A nanobody against ureidoglycolate hydrolase

The site on this protein posed a problem of mixed chemistry. Its strands offered mostly nonpolar side chains, which gain from being covered, but among and around them lay polar and charged groups that are costly to bury without a partner. A binder had to serve both with side chains that also fitted the available space.

The target was a ureidoglycolate hydrolase from a marine metagenome, possibly a single domain of it: MSIFSAKKRKFPMNIKMMEKHPLGSQAFVPMSETKFFVFVAPKGKKPNTKKIESFIVPKQTGINYKPGIWHFPLISTKNMNFLVIDRKGIGNNLVIHNFKNEKISLKYK

The starting binder was a nanobody of 119 residues: QVQLVESGGGLVQAGGSLRLSCAASGINEGFALMGWYRQAPGKERELVAGIILGNGRTYYADSVKGRFTISRDNAKNTVYLQMNSLKPEDTAVYYCAAVYDGDHLKFYWGQGTQVTVSS

A model of the two together, with the target as the first chain:
């Protein structure tokens, strides 16, 4: 159980990586009422950047990343903290894909 | 149907103690966390303390750590917040929350109980 600190960001936003947790789910419980943004891509060896989906999560709602879903770390409209509840699995539960020569821009809907 | 009913709020002098209770019904295996949020006038609702239902681990905000204790009575399906060494800054409406782990994390709230700490 840990704390994740999301920082205020502006769109459009260039990203250089996405991550996944292949062995267990990870739930993010907001510690405040701020809206936040979720960016995900389908399961796979690499994130399919043409299938990145974005969501605005309303206040008083949290997110649970299912195993293997590619995501970018949570982004918020102002600094906010999340209580992180990890569901355990054996082995390395963090996989990072770094974009080498691709320019990936996250846009708010 | 989920129902959360808070009690135990009131007026207390600084340095004093209060114990909040949250009587819960409708809590099943799909719930990940129960806890207490508070909202002071003009401020956002913030997490104060939580208990993970699957393993009993607890969380406390830095502002209350060492002063507040969350506990759960599974037989009565009740969550408690023991608040010691109260400060005027703890004045707020305290809300019991239960968090369901479905397609997303959905919050269920009680109506709140007022805690007022006088100097």
């Amino acid at each position: 159980m840990s704390i994740f600190s999301a920082k205020k960001r502006k769109f459009p936003m260039n990203i250089k990586m996405m991550e996944k947790h292949p062995l267990g789910s990870q739930a993010f419980v907001p510690m405040s009422e701020t809206k936040f943004f979720v960016f995900v891509a389908p399961k796979g060896k690499k994130p399919n950047t043409k299938k990145i989906e974005s969501f605005i999560v309303p206040k008083q709602t949290g997110i649970n990343y299912k195993p293997g879903i590619w995501h970018f770390p949570l982004i918020s409209t102002k600094n906010m903290n999340f209580l992180v509840i990890d569901r355990k699995g054996i082995g390395n539960n963090l996989v990072i894909h770094n974009f080498k020569n691709e320019k990936i821009s996250l846009k708010y809907k | 149907q989920v129902q959360l009913v808070e009690s135990g709020g009131g007026l207390v002098q600084a340095g004093g103690s209060l114990r909040l209770s949250c009587a819960a019904s409708g809590i099943n295996e799909g719930f990940a966390l129960m806890g207490w949020y508070r909202q002071a006038p003009g401020k956002e609702r913030e997490l104060v303390a939580g208990i993970i239902l699957g393993n009993g681990r607890t969380y406390y905000a830095d502002s209350v750590k060492g002063r507040f204790t969350i506990s759960r009575d599974n037989a009565k399906n009740t969550v408690y917040l023991q608040m010691n060494s109260l400060k005027p800054e703890d004045t707020a409406v305290y809300y019991c929350a239960a968090v369901y782990d479905g397609d997303h994390l959905k919050f269920y709230w009680g109506q709140g109980t007022q805690v007022t700490v006088s100097s």

Residues were numbered sequentially along each chain, with no antibody numbering scheme. Every structure and every effect on binding described here was computed, and none was measured. A script chose the replacements, and each mutant was compared with the parent, meaning the best design up to that point.

1. V99I, in CDR3, was predicted to be harmless but no help. The binder's Val99 had made no lasting contact, whereas isoleucine, one carbon larger, reached the target's Val29. Meanwhile the binder's Phe107 lost touch with that same valine, so one nonpolar contact may simply have been traded for another. The parent was kept.

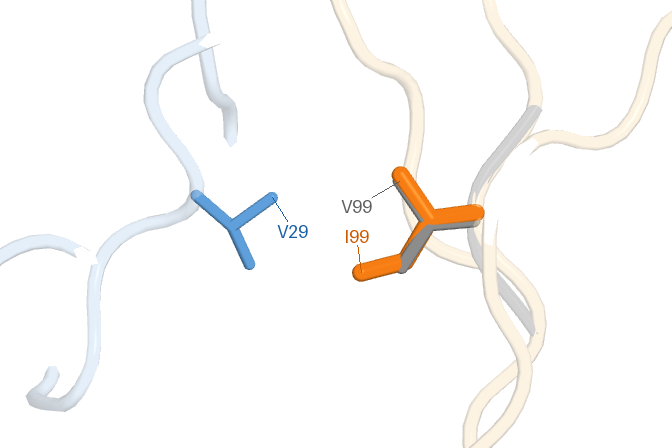
V99I beside the target's Val29, with the old side chain in gray, the new one in orange and target residues in blue. In every panel, a dashed line is a polar contact in that particular model; the text follows the consensus of the predictions, so the two can differ.

2. With L33F, in CDR1, the modelled interaction got weaker. Leu33 had rested against the target's Ile85, and phenylalanine touched Val29 and Leu83 as well. The extra contacts did not explain the loss, although a rigid ring may have fitted poorly among these branched side chains. Leucine stayed.

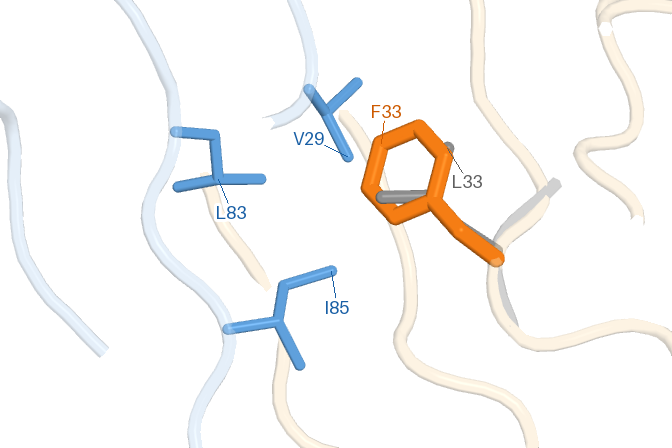
L33F with the target's Val29, Leu83 and Ile85.

3. The mutant carrying D101N and F107D, both in CDR3, underperformed badly in silico and could not be placed reliably on the target. In the parent, Asp101 had formed a hydrogen bond to the target's Asn64 and a salt bridge to Arg87, while Phe107 had lain against Val29, Pro30, Gln60 and Thr61. The pair removed one charge from its partner and put another where a nonpolar ring had been. Either could have done the damage, and both were discarded.

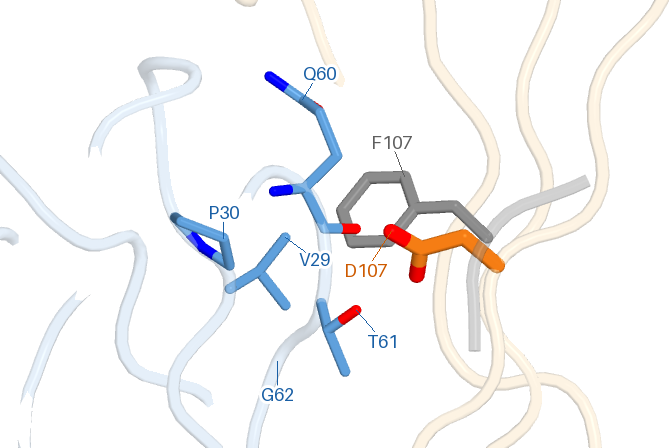
F107D with the target's Val29, Pro30, Gln60, Thr61 and Gly62.

4. H104F together with F107Y made the nanobody much less likely to bind, by the model. The binder's His104 had leaned on the target's Thr61, which Phe107 also touched. Both positions remained aromatic, yet no trustworthy arrangement of the complex emerged. This mutant alone could not separate the two effects, and neither replacement was kept.

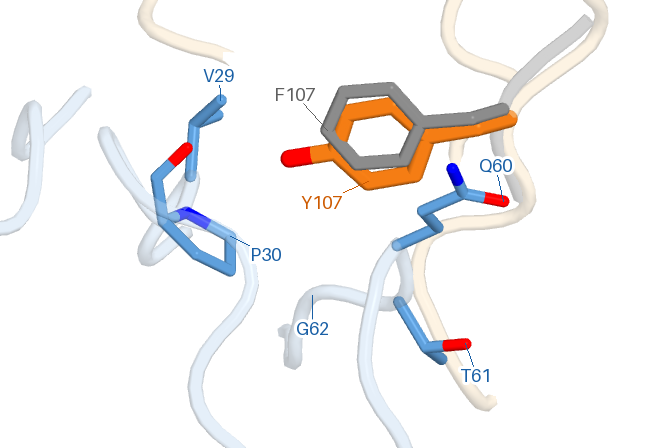
F107Y with the target's Val29, Pro30, Gln60, Thr61 and Gly62.

5. The A32L mutant outperformed the parent in silico. Ala32, in CDR1, had made no consistent contact, but the longer leucine reached the target's Ile85. It probably covered more of a nonpolar strand surface, and no other contact was lost in exchange. This mutant became the parent.

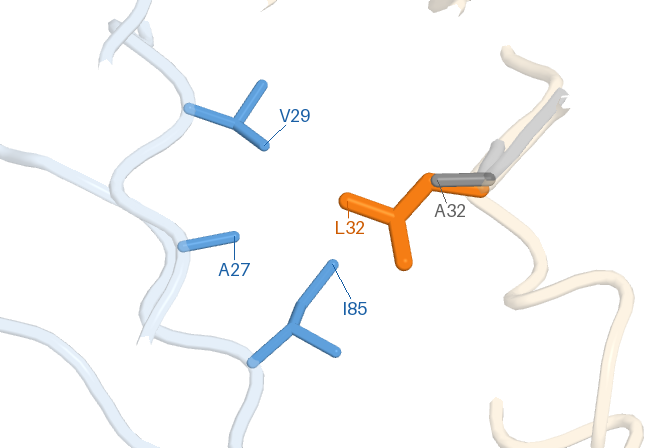
A32L with the target's Ala27, Val29 and Ile85.

6. L105D with F107S was predicted to be very harmful. The binder's Leu105 had nestled against the target's Val29, Gly62 and Ile63, and had made a main-chain hydrogen bond with Gly62. With it and Phe107 both turned polar, the model found no convincing way to seat the binder. CDR3 had presumably lost much of its hydrophobic hold, though the share of each replacement was unknown. The parent stood.

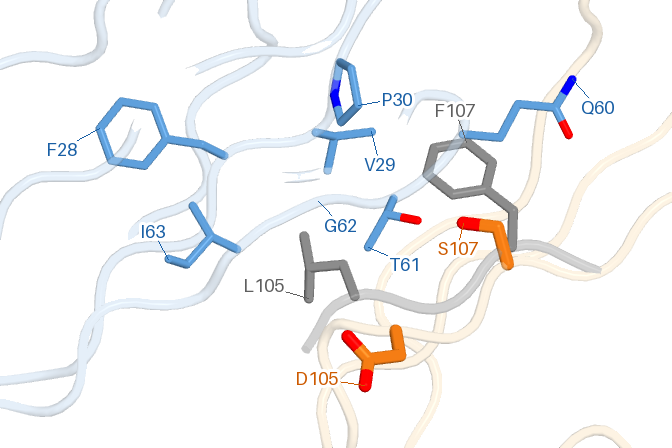
L105D and F107S, laid onto the parent's pose, with the target's Phe28, Val29, Pro30, Gln60, Thr61, Gly62 and Ile63.

7. Y59L, in CDR2, weakened the modelled interaction. Tyr59 had spanned the target's Met1, Ile3, Met31 and Leu83, but leucine held only Met1 and Leu83. Hydrophobicity alone seemed insufficient here, since covering this broad patch apparently took the reach of a ring. Tyrosine was retained.

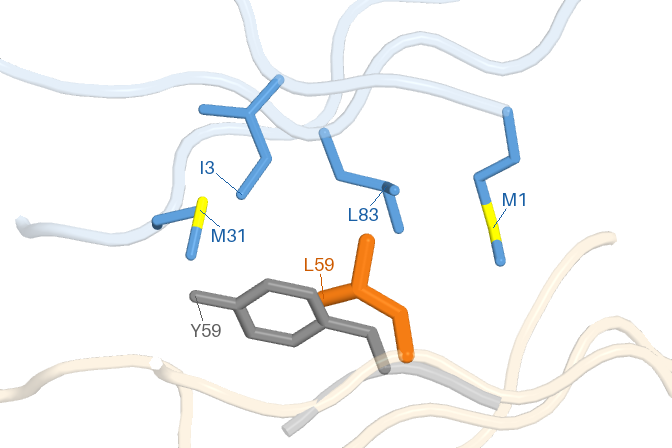
Y59L with the target's Met1, Ile3, Met31 and Leu83.

8. D103T made no appreciable difference in silico. Neither aspartate nor threonine at this CDR3 position engaged the target consistently, so removing the charge probably had little to disturb. The parent did not change.

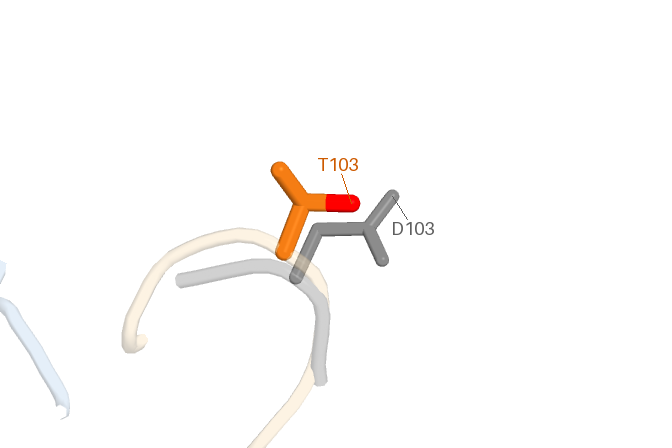
D103T, with no target residue near enough to be drawn.

9. L33M combined with N55D was predicted to be helpful. In this parent, Leu33 only grazed the target's Leu83 and Ile85, whereas methionine settled against Val29. Its flexible, unbranched chain may have suited the space better than the phenylalanine tried earlier. Position 55, in CDR2, had no regular contact before or after, but the binder's nearby Arg57 gained a hydrogen bond to the main chain of the target's Asp86. Neither replacement could be credited alone, and both went into the new parent.

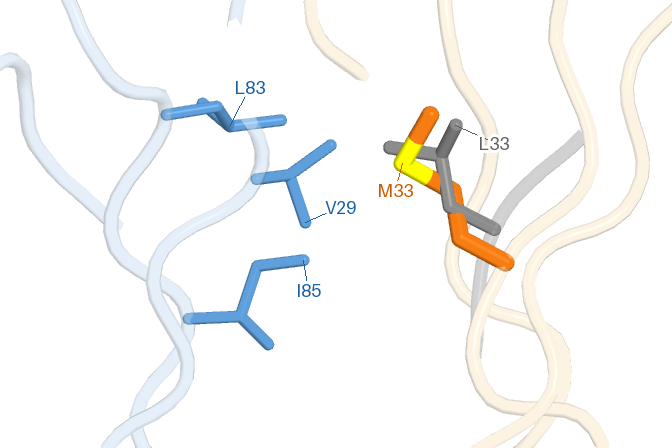
L33M with the target's Val29, Leu83 and Ile85.

10. I52V, in CDR2, left the modelled interaction about as strong as before. Ile52 had touched the target's Met1 and Ile85, and the shorter valine kept only Ile85. The binder's Met33 also came into contact with Ile85, perhaps making up the difference. Isoleucine remained.

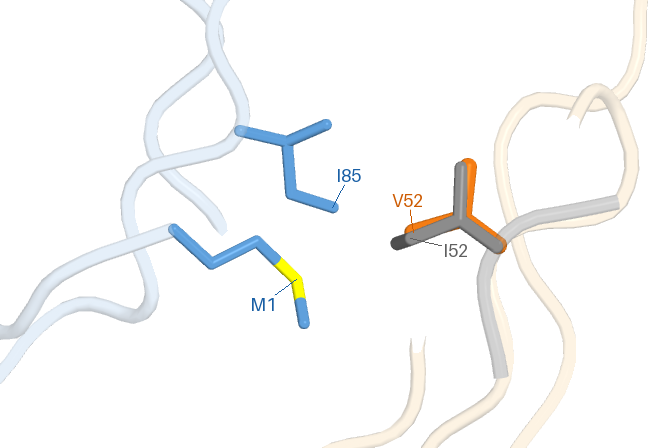
I52V with the target's Met1 and Ile85.

11. The D101F mutant was far less likely to bind, by the model. Phenylalanine still lay against the target's Asn64, but it could make neither the aspartate's hydrogen bond to that residue nor its salt bridge to Arg87. The binder's Trp109 also lost its hydrogen bond to the target's Gln60. New contacts, from the binder's Asp103 to the target's Lys66 and from Leu105 to Ala27, did not compensate. A nonpolar ring seemed ill suited to these polar neighbours, and it was dropped.

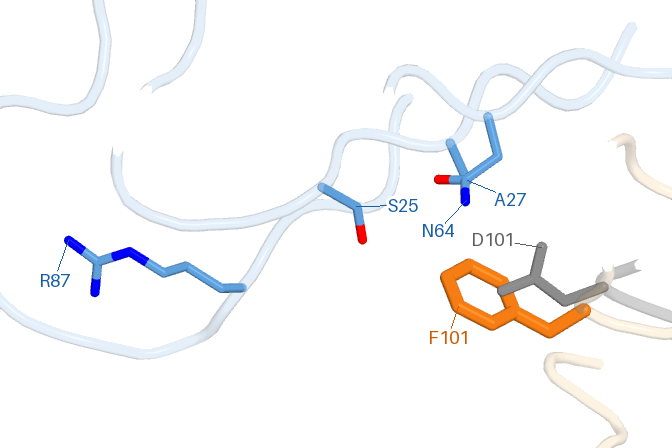
D101F with the target's Ser25, Ala27, Asn64 and Arg87.

12. With M33V and D101Y, the modelled interaction became much weaker. Valine touched the target's Ile85 instead of Val29. Tyrosine made a hydrogen bond to the target's Ser25 and stayed against Asn64, but gave up both of the aspartate's polar links. Elsewhere, the binder's Leu105 reached the target's Ala27, while its Glu44 lost a hydrogen bond to the main chain of the target's Glu33. The resemblance to D101F pointed toward position 101, though valine may have contributed. Neither was carried forward.

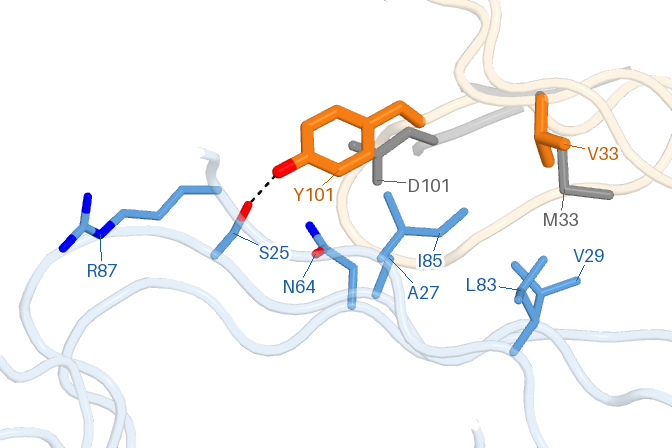
D101Y and M33V with the target's Ser25, Ala27, Val29, Asn64, Leu83, Ile85 and Arg87.

13. T58A, in CDR2, was predicted to be neutral. Threonine and alanine alike only brushed the target's Met1. The binder's Arg57 gained a contact with the target's Lys88 without evident benefit, and the parent was kept.

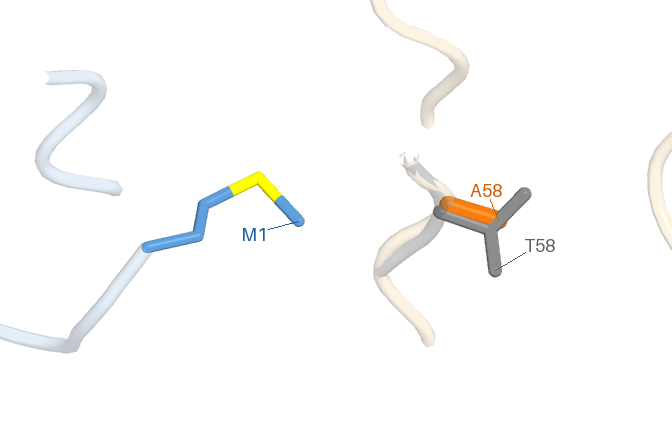
T58A with the target's Met1.

14. F107Y, this time alone, underperformed the parent by a wide margin in silico. Tyrosine kept the target's Pro30, Gln60 and Thr61 but lost Val29. The binder's Met33 lost Val29 too, while the framework's Tyr37 came away from the target's Met31 and Leu47 lost its main-chain hydrogen bond to that residue. The added hydroxyl may have found neither room nor a partner and shifted the binder. It could also have accounted for the result of mutant 4. Phenylalanine stayed.

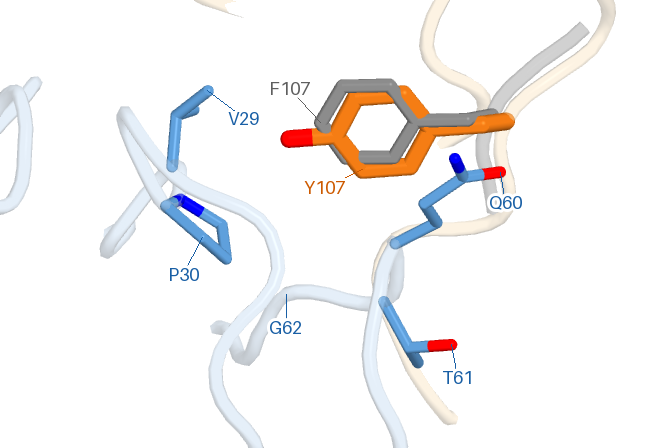
F107Y with the target's Val29, Pro30, Gln60, Thr61 and Gly62.

15. T58L neither strengthened nor weakened the modelled interaction noticeably. Leucine, like threonine, merely skimmed the target's Met1, and the binder's Arg57 again reached the target's Lys88. With small and larger side chains faring alike, position 58 appeared peripheral. The parent was unchanged.

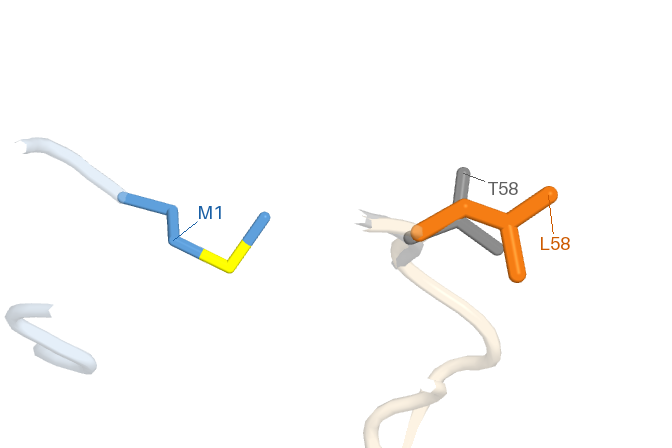
T58L with the target's Met1.

16. H104L made the nanobody more likely to bind, by the model. Leucine lay against the target's Thr61, as histidine had. The only new contact, from the binder's Arg57 to the target's Lys88, had also appeared in two neutral mutants, so contacts alone did not explain the gain. An aliphatic side chain may have been cheaper to shield from water than the polar imidazole. The replacement was kept.

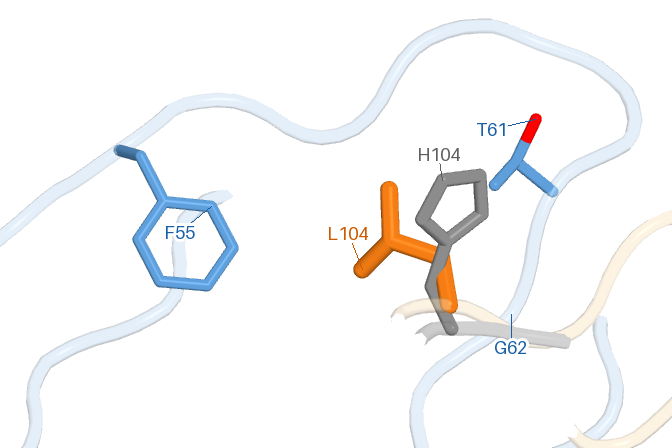
H104L with the target's Phe55, Thr61 and Gly62.

Mutant 16 was the best design overall. It carried A32L, L33M, N55D and H104L, far outperformed the starting nanobody in silico, and had a confidently predicted interface.

Its sequence was: QVQLVESGGGLVQAGGSLRLSCAASGINEGFLMMGWYRQAPGKERELVAGIILGDGRTYYADSVKGRFTISRDNAKNTVYLQMNSLKPEDTAVYYCAAVYDGDLLKFYWGQGTQVTVSS

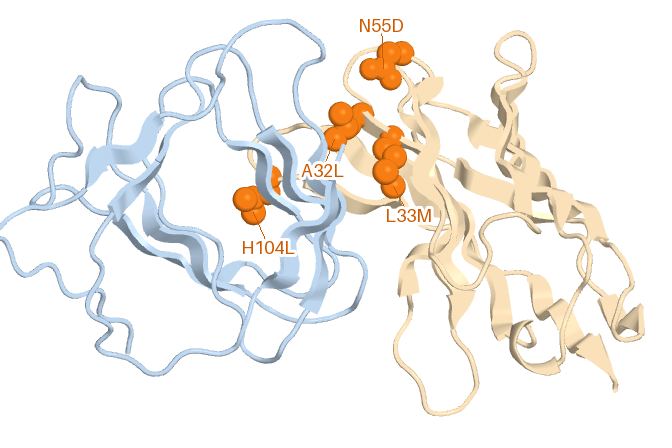
The final complex, with the target in pale blue, the binder in pale orange and side chains that differ from the start as orange spheres.

The predictions favored a binder that covered the target's nonpolar strands with well-fitted side chains. In CDR3, that meant Phe107 against the target's Val29, Pro30, Gln60 and Thr61, Leu105 against Val29, Gly62 and Ile63, and Leu104 against Thr61. In CDR1 and CDR2, it meant Leu32 reaching the target's Ile85 and the broad ring of Tyr59 covering Ile3, Met31 and Leu83. Methionine at the binder's position 33 was favored only in company with Asp55, and it held no steady contact in the final model.

Polar links completed the predicted interface. The binder's Asp101 kept its hydrogen bond to the target's Asn64, although the salt bridge to Arg87 was absent from the final model, and Arg57 bonded to the main chain of Asp86. The framework's Tyr37, Glu44, Arg45, Leu47 and Trp109 engaged the target's Pro30, Met31, Glu33, Gln60 and Lys78, but their importance was never tested by replacement.

The binder's positions 52, 58, 99 and 103 tolerated the changes tried. The predictions argued against aromatic rings at 33 and 101, leucine in place of the ring at 59, and making 105 and 107 polar together. At 107, even one added hydroxyl was predicted to be very costly.